# Side-chain edits to a minibinder against FlbD

Target, the bacterial flagellar protein FlbD: MITVTRLNNSALVINPDLIISIEETPDTIITLSNGEKITVQEEVKEVIRRVIDFRRCIFNPSLPIE

Starting design, a 94-residue minibinder: SAALYRRLRRYKRQRDHYTRRLLRLYAIIADIYDELEELLAGPDAGRQAARLLALIRLLAGKQDEADRVIAKNARWVRKIRRTKRQIERVEANQ

The two are predicted to dock like this:
């Protein structure tokens, strides 16, 4: 899950797996898989960084040992 | 018993097969992270959102596949452990 900020300064938690597209016009608009569009204060680069950080955080690789 | 040692060798070959698959998946995942970081550091990161999202979807798929391979590898490790205990018990009774 990642947190973003709506234009009214309210926080919104998004499952990044549901993100279909992200556009800047000039506001950042996130389109979800259900067709909803969410306008957020964060720039596209920052939203993507939060998604990458989330993916790094939830993946715990291990090597098998005898 | 010769049969137990043959079984152990077979289980070890299976465990090694999944270990090699897992290591290849980790290399791919690392390469995807490197490309993501390169694109984010570049001047056009905002314009490359579609490519970044496509790479993130690929990353998620490879991570999910790695989780499945980890589970399969663990099954063979357990079989190896059980077979080693059987060998120890048989040899202790000789």
């Amino acid at each position: 899950m990642i947190t973003v900020t709506r234009l009214n300064n309210s926080a919104l938690v998004i499952n990044p797996d549901l993100i279909i597209s992200i556009e800047e016009t000039p506001d950042t608009i996130i389109t979800l898989s259900n067709g909803e569009k969410i306008t957020v204060q964060e720039e596209v680069k920052e939203v993507i960084r939060r998604v990458i950080d989330f993916r790094r955080c939830i993946f715990n690789p291990s090597l098998p040992i005898e | 018993s010769a049969a137990l040692y043959r079984r152990l060798r077979r289980y070890k070959r299976q465990r090694d097969h999944y270990t090699r698959r897992l290591l290849r998946l980790y290399a791919i995942i690392a390469d995807i992270y490197d490309e993501l970081e390169e694109l984010l550091a570049g001047p056009d990161a905002g314009r490359q959102a579609a490519r970044l999202l496509a790479l993130i979807r690929l990353l998620a798929g490879k991570q999910d596949e790695a989780d499945r391979v980890i589970a399969k590898n663990a099954r063979w490790v357990r079989k190896i452990r059980r077979t080693k205990r059987q060998i120890e018990r048989v040899e202790a009774n000789q």

The site on FlbD includes a strand and its neighboring residues (I19 to E24), a helix face (V44 to R56) and the loop that follows (F59 to E66). The helix face offers hydrophobic I48, V51 and I52 among basic side chains, while the loop is largely nonpolar up to the acidic E66. The binder lays two helices along this surface.

All structures and binding changes here are computed, and none is confirmed by measurement. Each variant is compared with the baseline, the best design up to that point.

## 1. R57->H

Binder R57, on helix 2, hydrogen-bonds to the backbone of target I19 and I20. The R57->H variant should bind about as well as the baseline, so R57 stays. Histidine keeps the bond to target I19 but not to I20, which suggests that the latter is dispensable.

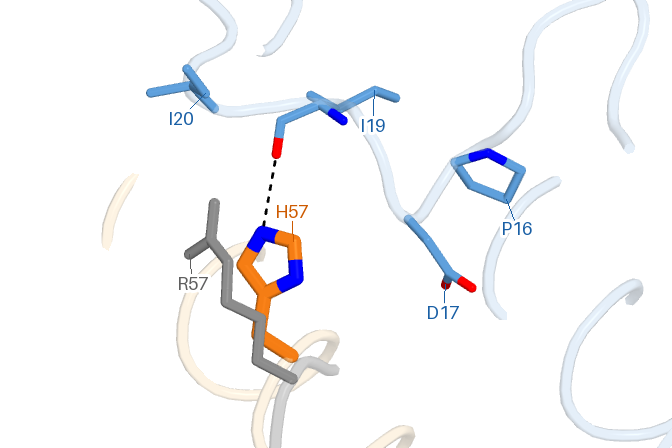
R57->H near target I19 and I20, with the old side chain in gray, the new one in orange and target residues in blue. These views use one predicted model apiece and draw its polar contacts as dashes; the text follows the consensus of the predictions, so the two can differ.

## 2. G46->S

Binder G46, on helix 2, only grazes target V44. With G46->S, predicted binding improves, and the edit joins the baseline. Serine rests against both V44 and E24 of the target. A small polar side chain probably fills space that glycine leaves empty, and it may also steady the helix.

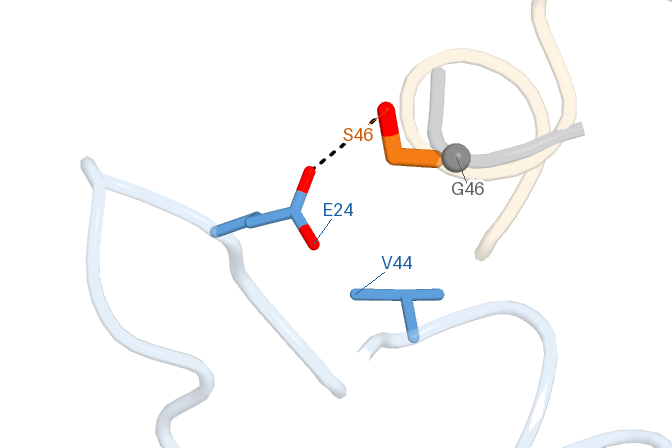
G46->S beside target E24 and V44.

## 3. Y33->F

Binder Y33, on helix 1, lies against target I52 and R56 and hydrogen-bonds to the R56 backbone. The short version for Y33->F: likely no change in predicted binding, and Y33 stays. Removing the hydroxyl removes the bond, but the ring keeps its neighbors and also meets target R55 and F59. The added contact may offset the loss.

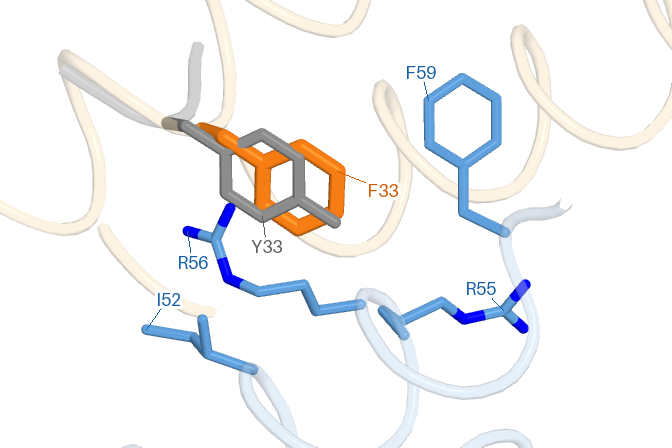
Y33->F among target I52, R55, R56 and F59.

## 4. L23->F

Binder L23, on helix 1, makes only glancing contact with target L63 in this baseline. In terms of modelled binding, L23->F is neither a gain nor a loss, and it is not kept. Phenylalanine sits more fully against target L63, while binder Y26 loses its packing against target S62. Extra bulk here appears to bring no net benefit.

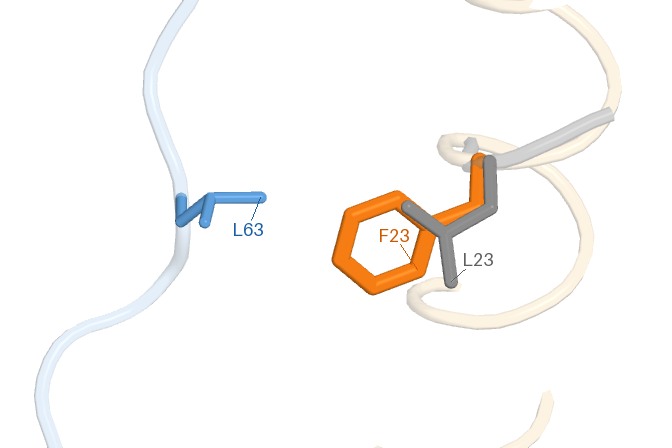
L23->F next to target L63.

## 5. L52->M

Binder L52, on helix 2, leans on target I48. The computed effect of L52->M on binding is about nil, so leucine remains. Methionine also reaches target I48, plausibly because it is flexible and close to leucine in size. A salt bridge from binder D64 to target R55 disappears without evident cost.

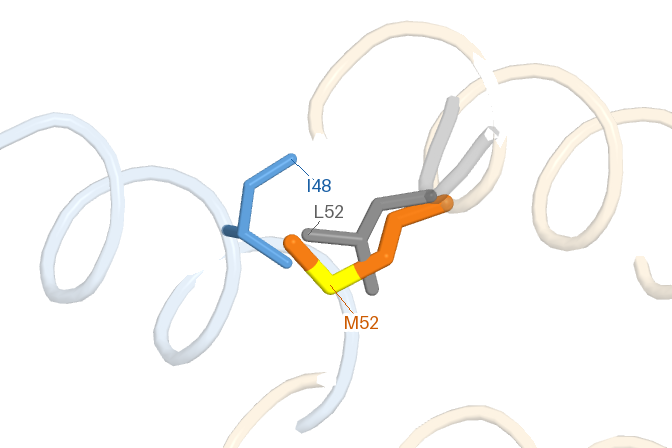
L52->M next to target I48.

## 6. R15->Y

Binder R15, on helix 1, only brushes target E66 in this baseline. Edited by R15->Y, the binder is expected to hold the target about as strongly, and R15 is retained. Tyrosine lies along target P64 and I65 and hydrogen-bonds to the I65 backbone. These new contacts do not explain the flat result.

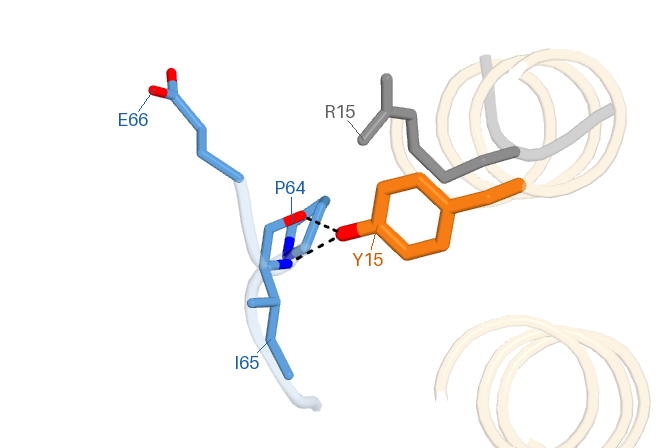
R15->Y near target P64, I65 and E66.

## 7. A49->E

Binder A49, on helix 2, is in light contact with target I22 and V44. The A49->E variant is predicted to bind less tightly than the baseline and is dropped.

Glutamate presses against target I22. A carboxylate beside a hydrophobic side chain gives up water without gaining a charged partner, which is the likely cost. Binder Y26 and D64 also lose contacts with target S62 and R55, respectively, but each of those losses is tolerated in an earlier variant.

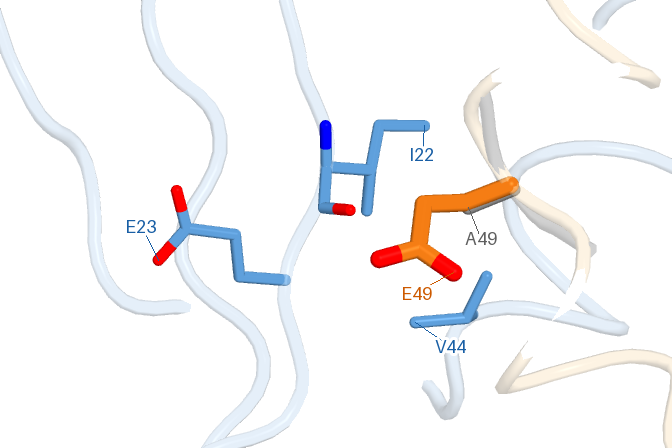
A49->E near target I22, E23 and V44.

## 8. L36->M

Binder L36, on helix 1, touches target I52. With L36->M, predicted binding holds steady, and the baseline is unchanged. Methionine meets the same target residue and seems an adequate hydrophobic substitute, although binder L53 and I56 lose touch with target I48.

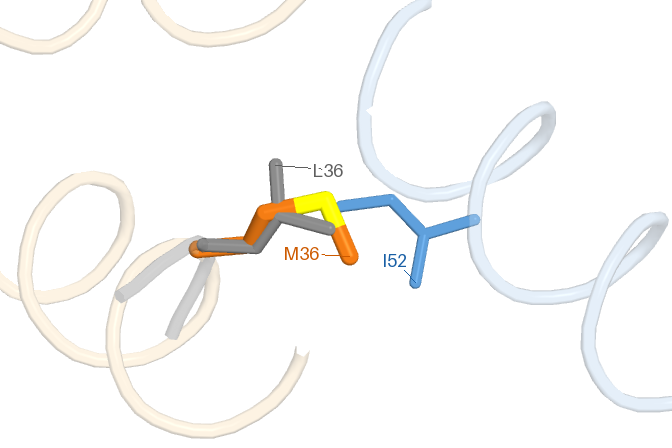
L36->M beside target I52.

## 9. N73->Y

Binder N73, on helix 2, sits against target P64. In short, N73->Y brings no expected change in binding and is not carried forward.

Tyrosine covers target L63 and P64 and hydrogen-bonds to the P64 backbone. Binder I70 gains contact with target P61, and binder R81 bonds to the backbone of target I65. Meanwhile, binder Y26 loses both its packing and its hydrogen bond at target S62. The loop may simply be trading one grip for another.

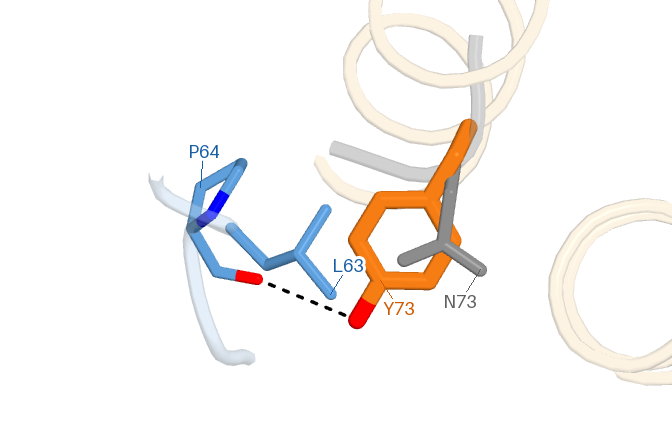
N73->Y beside target L63 and P64.

## 10. K12->R

Binder K12, on helix 1, has no consistent contact with the target. In terms of predicted binding, K12->R is an improvement, and the baseline now carries R12 along with S46.

Arginine forms a salt bridge with target E66. Its longer reach and broad guanidinium group probably secure the end of the loop where lysine does not. Other gains may contribute: binder A60 meets target R55, binder V77 meets target P64, and binder R81 hydrogen-bonds to the backbone of target I65.

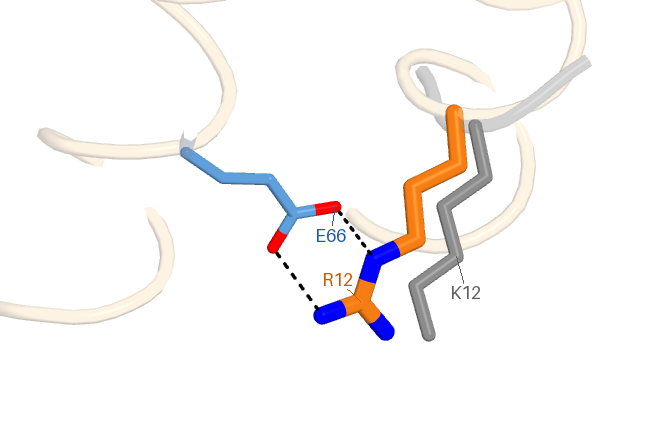
K12->R near target E66.

## 11. L52->V

Binder L52, which rests on target I48, becomes valine. The computed effect on binding is strongly unfavorable, and leucine stays.

Valine still touches target I48, but binder L53 and I56 no longer do, and binder Y26 loses its bond to target S62. The same losses occur in neutral variants, so they do not explain the size of the drop. Unlike leucine and methionine, valine is short and branched at the beta carbon, so it may both fill the space poorly and weaken the helix.

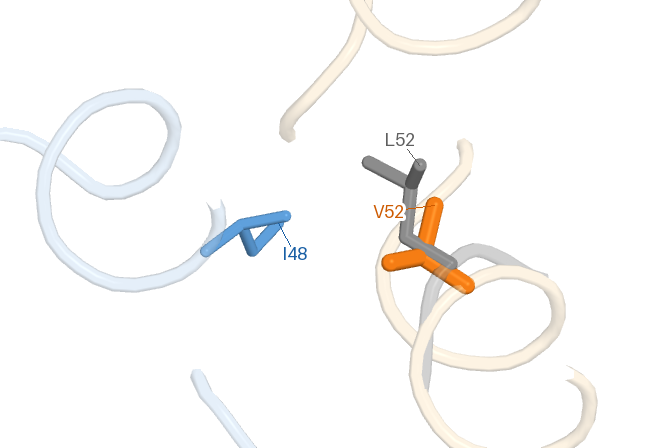
L52->V next to target I48.

## 12. Y33->F

Y33->F now goes into the baseline containing R12, where binder Y33 still contacts target I52 and R56 and bonds to the R56 backbone. With this edit, the binder is expected to bind about as strongly, and tyrosine is retained. The ring again adds target R55 and F59, apparently making the same even trade of a hydrogen bond for broader contact.

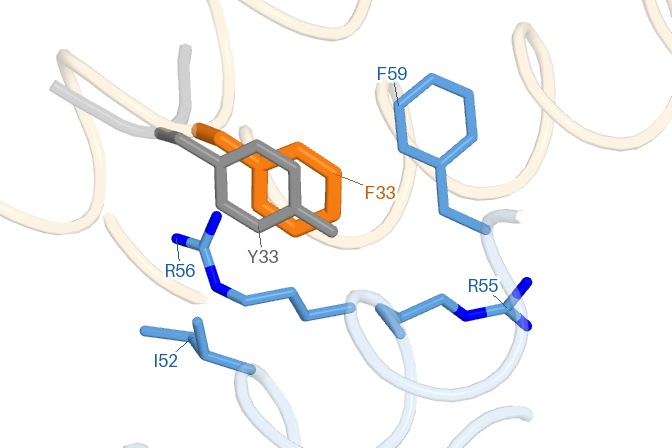
Y33->F with target I52, R55, R56 and F59.

## 13. K84->R

Binder K84, on helix 2, forms a salt bridge with target E66. The K84->R variant should bind about as well as the baseline, which keeps K84. Arginine preserves the bridge, while a hydrogen bond from binder S46 to target E24 is lost. Unlike at binder position 12, lysine already reaches its partner here, so arginine probably has little to add.

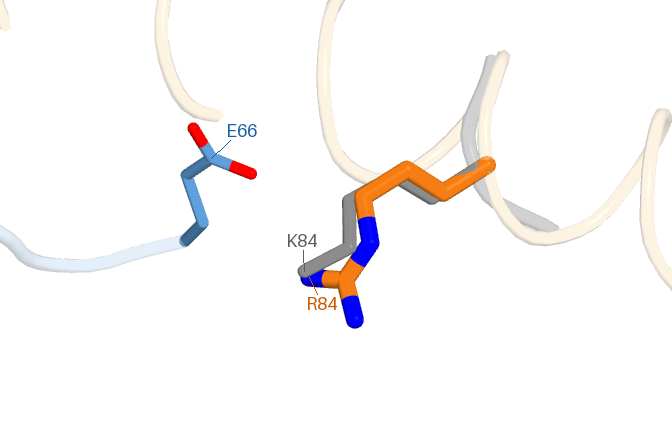
K84->R near target E66.

## 14. L52->I

Binder L52, in contact with target I48, becomes its isomer isoleucine. Predicted binding deteriorates, and the edit is discarded.

The new side chain still meets target I48, but binder L53 and I56 lose that contact, and binder R57 loses its bond to target I20. Since size is unchanged, shape is the likely cause. Both beta-branched residues fare worse at this position, the smaller valine much more so, whereas unbranched methionine is tolerated.

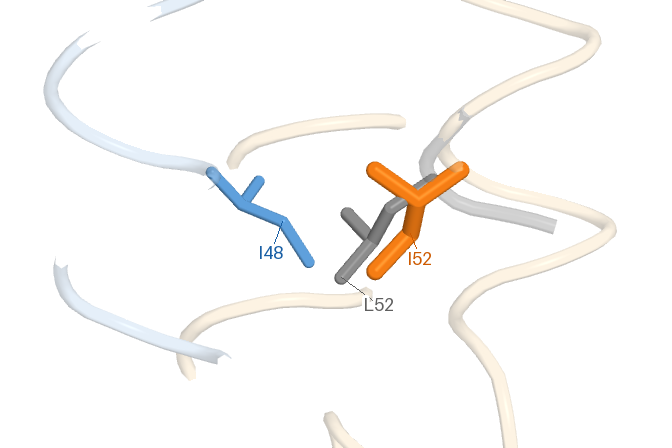
L52->I next to target I48.

## 15. Y26->F

Binder Y26, on helix 1, lies against target F59 and P61 and hydrogen-bonds to the backbone of target S62. The short version for Y26->F: better predicted binding. F26 joins S46 and R12 in the baseline.

Phenylalanine keeps the nonpolar contacts without the bond. Helix 2 also engages more of the loop, with binder I70, N73 and A74 meeting target P61, L63 and P64, respectively. Removing the hydroxyl may free the loop to settle against that helix.

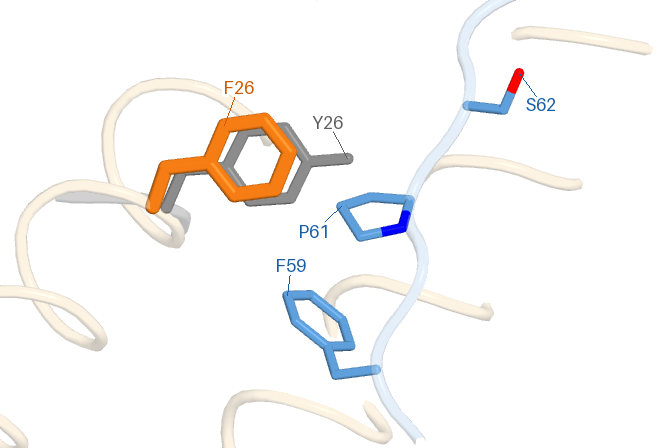
Y26->F near target F59, P61 and S62.

## 16. Q63->F

Binder Q63, on helix 2, hydrogen-bonds to both the side chain and the backbone of target R55 and touches target F59. In terms of predicted binding, Q63->F is a large step backward, and glutamine stays.

The modelled complex is too uncertain for new contacts to be described. Phenylalanine cannot make glutamine's hydrogen bonds and may be too bulky for the space, but either explanation is an inference from chemistry alone.

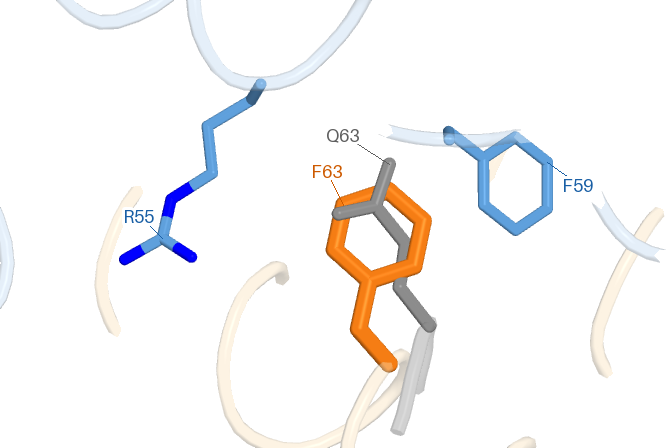
Q63->F with target R55 and F59.

## 17. F26->V

Binder F26 rests on target F59 and P61. Edited by F26->V, the binder is expected to bind about as strongly, so the baseline keeps F26.

Valine makes no lasting contact with the target, while binder T19 picks up target L63. The ring therefore seems dispensable. Taken with Y26->F, this suggests that shedding the tyrosine hydroxyl matters more than keeping an aromatic side chain.

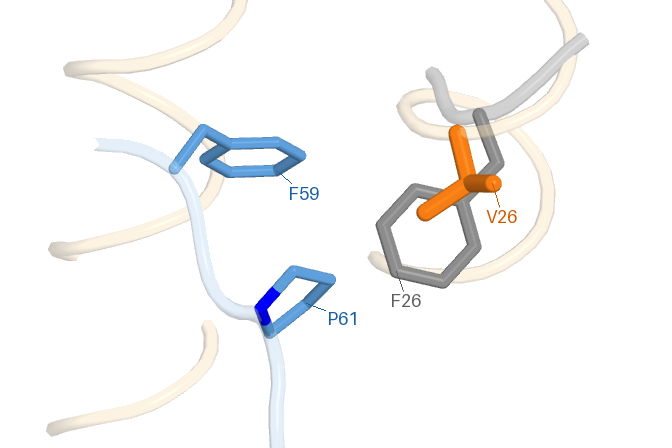
F26->V near target F59 and P61.

## The resulting design

The best design overall carries G46->S, K12->R and Y26->F. It is predicted to bind far better than the starting design, and its interface is modelled with confidence.

Final sequence: SAALYRRLRRYRRQRDHYTRRLLRLFAIIADIYDELEELLAGPDASRQAARLLALIRLLAGKQDEADRVIAKNARWVRKIRRTKRQIERVEANQ

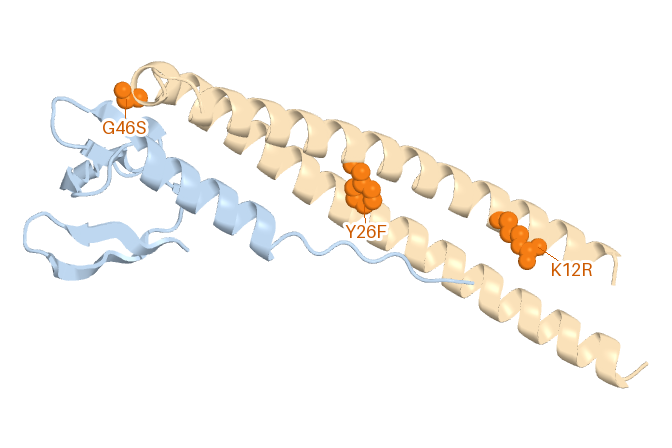
The final complex, with the target in pale blue, the binder in pale orange and the side chains that differ from the start as orange spheres.

## What FlbD wants from a binder

Over the target helix and strand, the predictions favor a hydrophobic patch. Binder L36, L40, L52, L53 and I56 cover target I48, V51 and I52, with L53 extending to the strand. Leucine or methionine suits binder positions 36 and 52, and tyrosine or phenylalanine suits position 33. Near target E24 and V44, serine is favored over glycine at binder position 46.

Polar contacts border this patch. Glutamine at binder position 63 bonds to target R55 and looks worth preserving. Binder E37, which is not varied here, pairs with target R49 and R56, and either arginine or histidine at binder position 57 can reach the backbone of target I19.

Along the target loop, the predictions favor a nonpolar residue such as phenylalanine or valine at binder position 26, with helix 2 lying against target P61, L63 and P64. Basic side chains surround target E66: arginine at binder position 12, lysine or arginine at 84, and arginine at 15, where tyrosine also serves.

The predictions argue against beta-branched residues at binder position 52, glutamate at 49, phenylalanine at 63 and tyrosine at 26. Aromatic side chains at binder positions 15, 23 and 73 add loop contacts without improving computed binding, so extra contact alone is a poor guide on this target.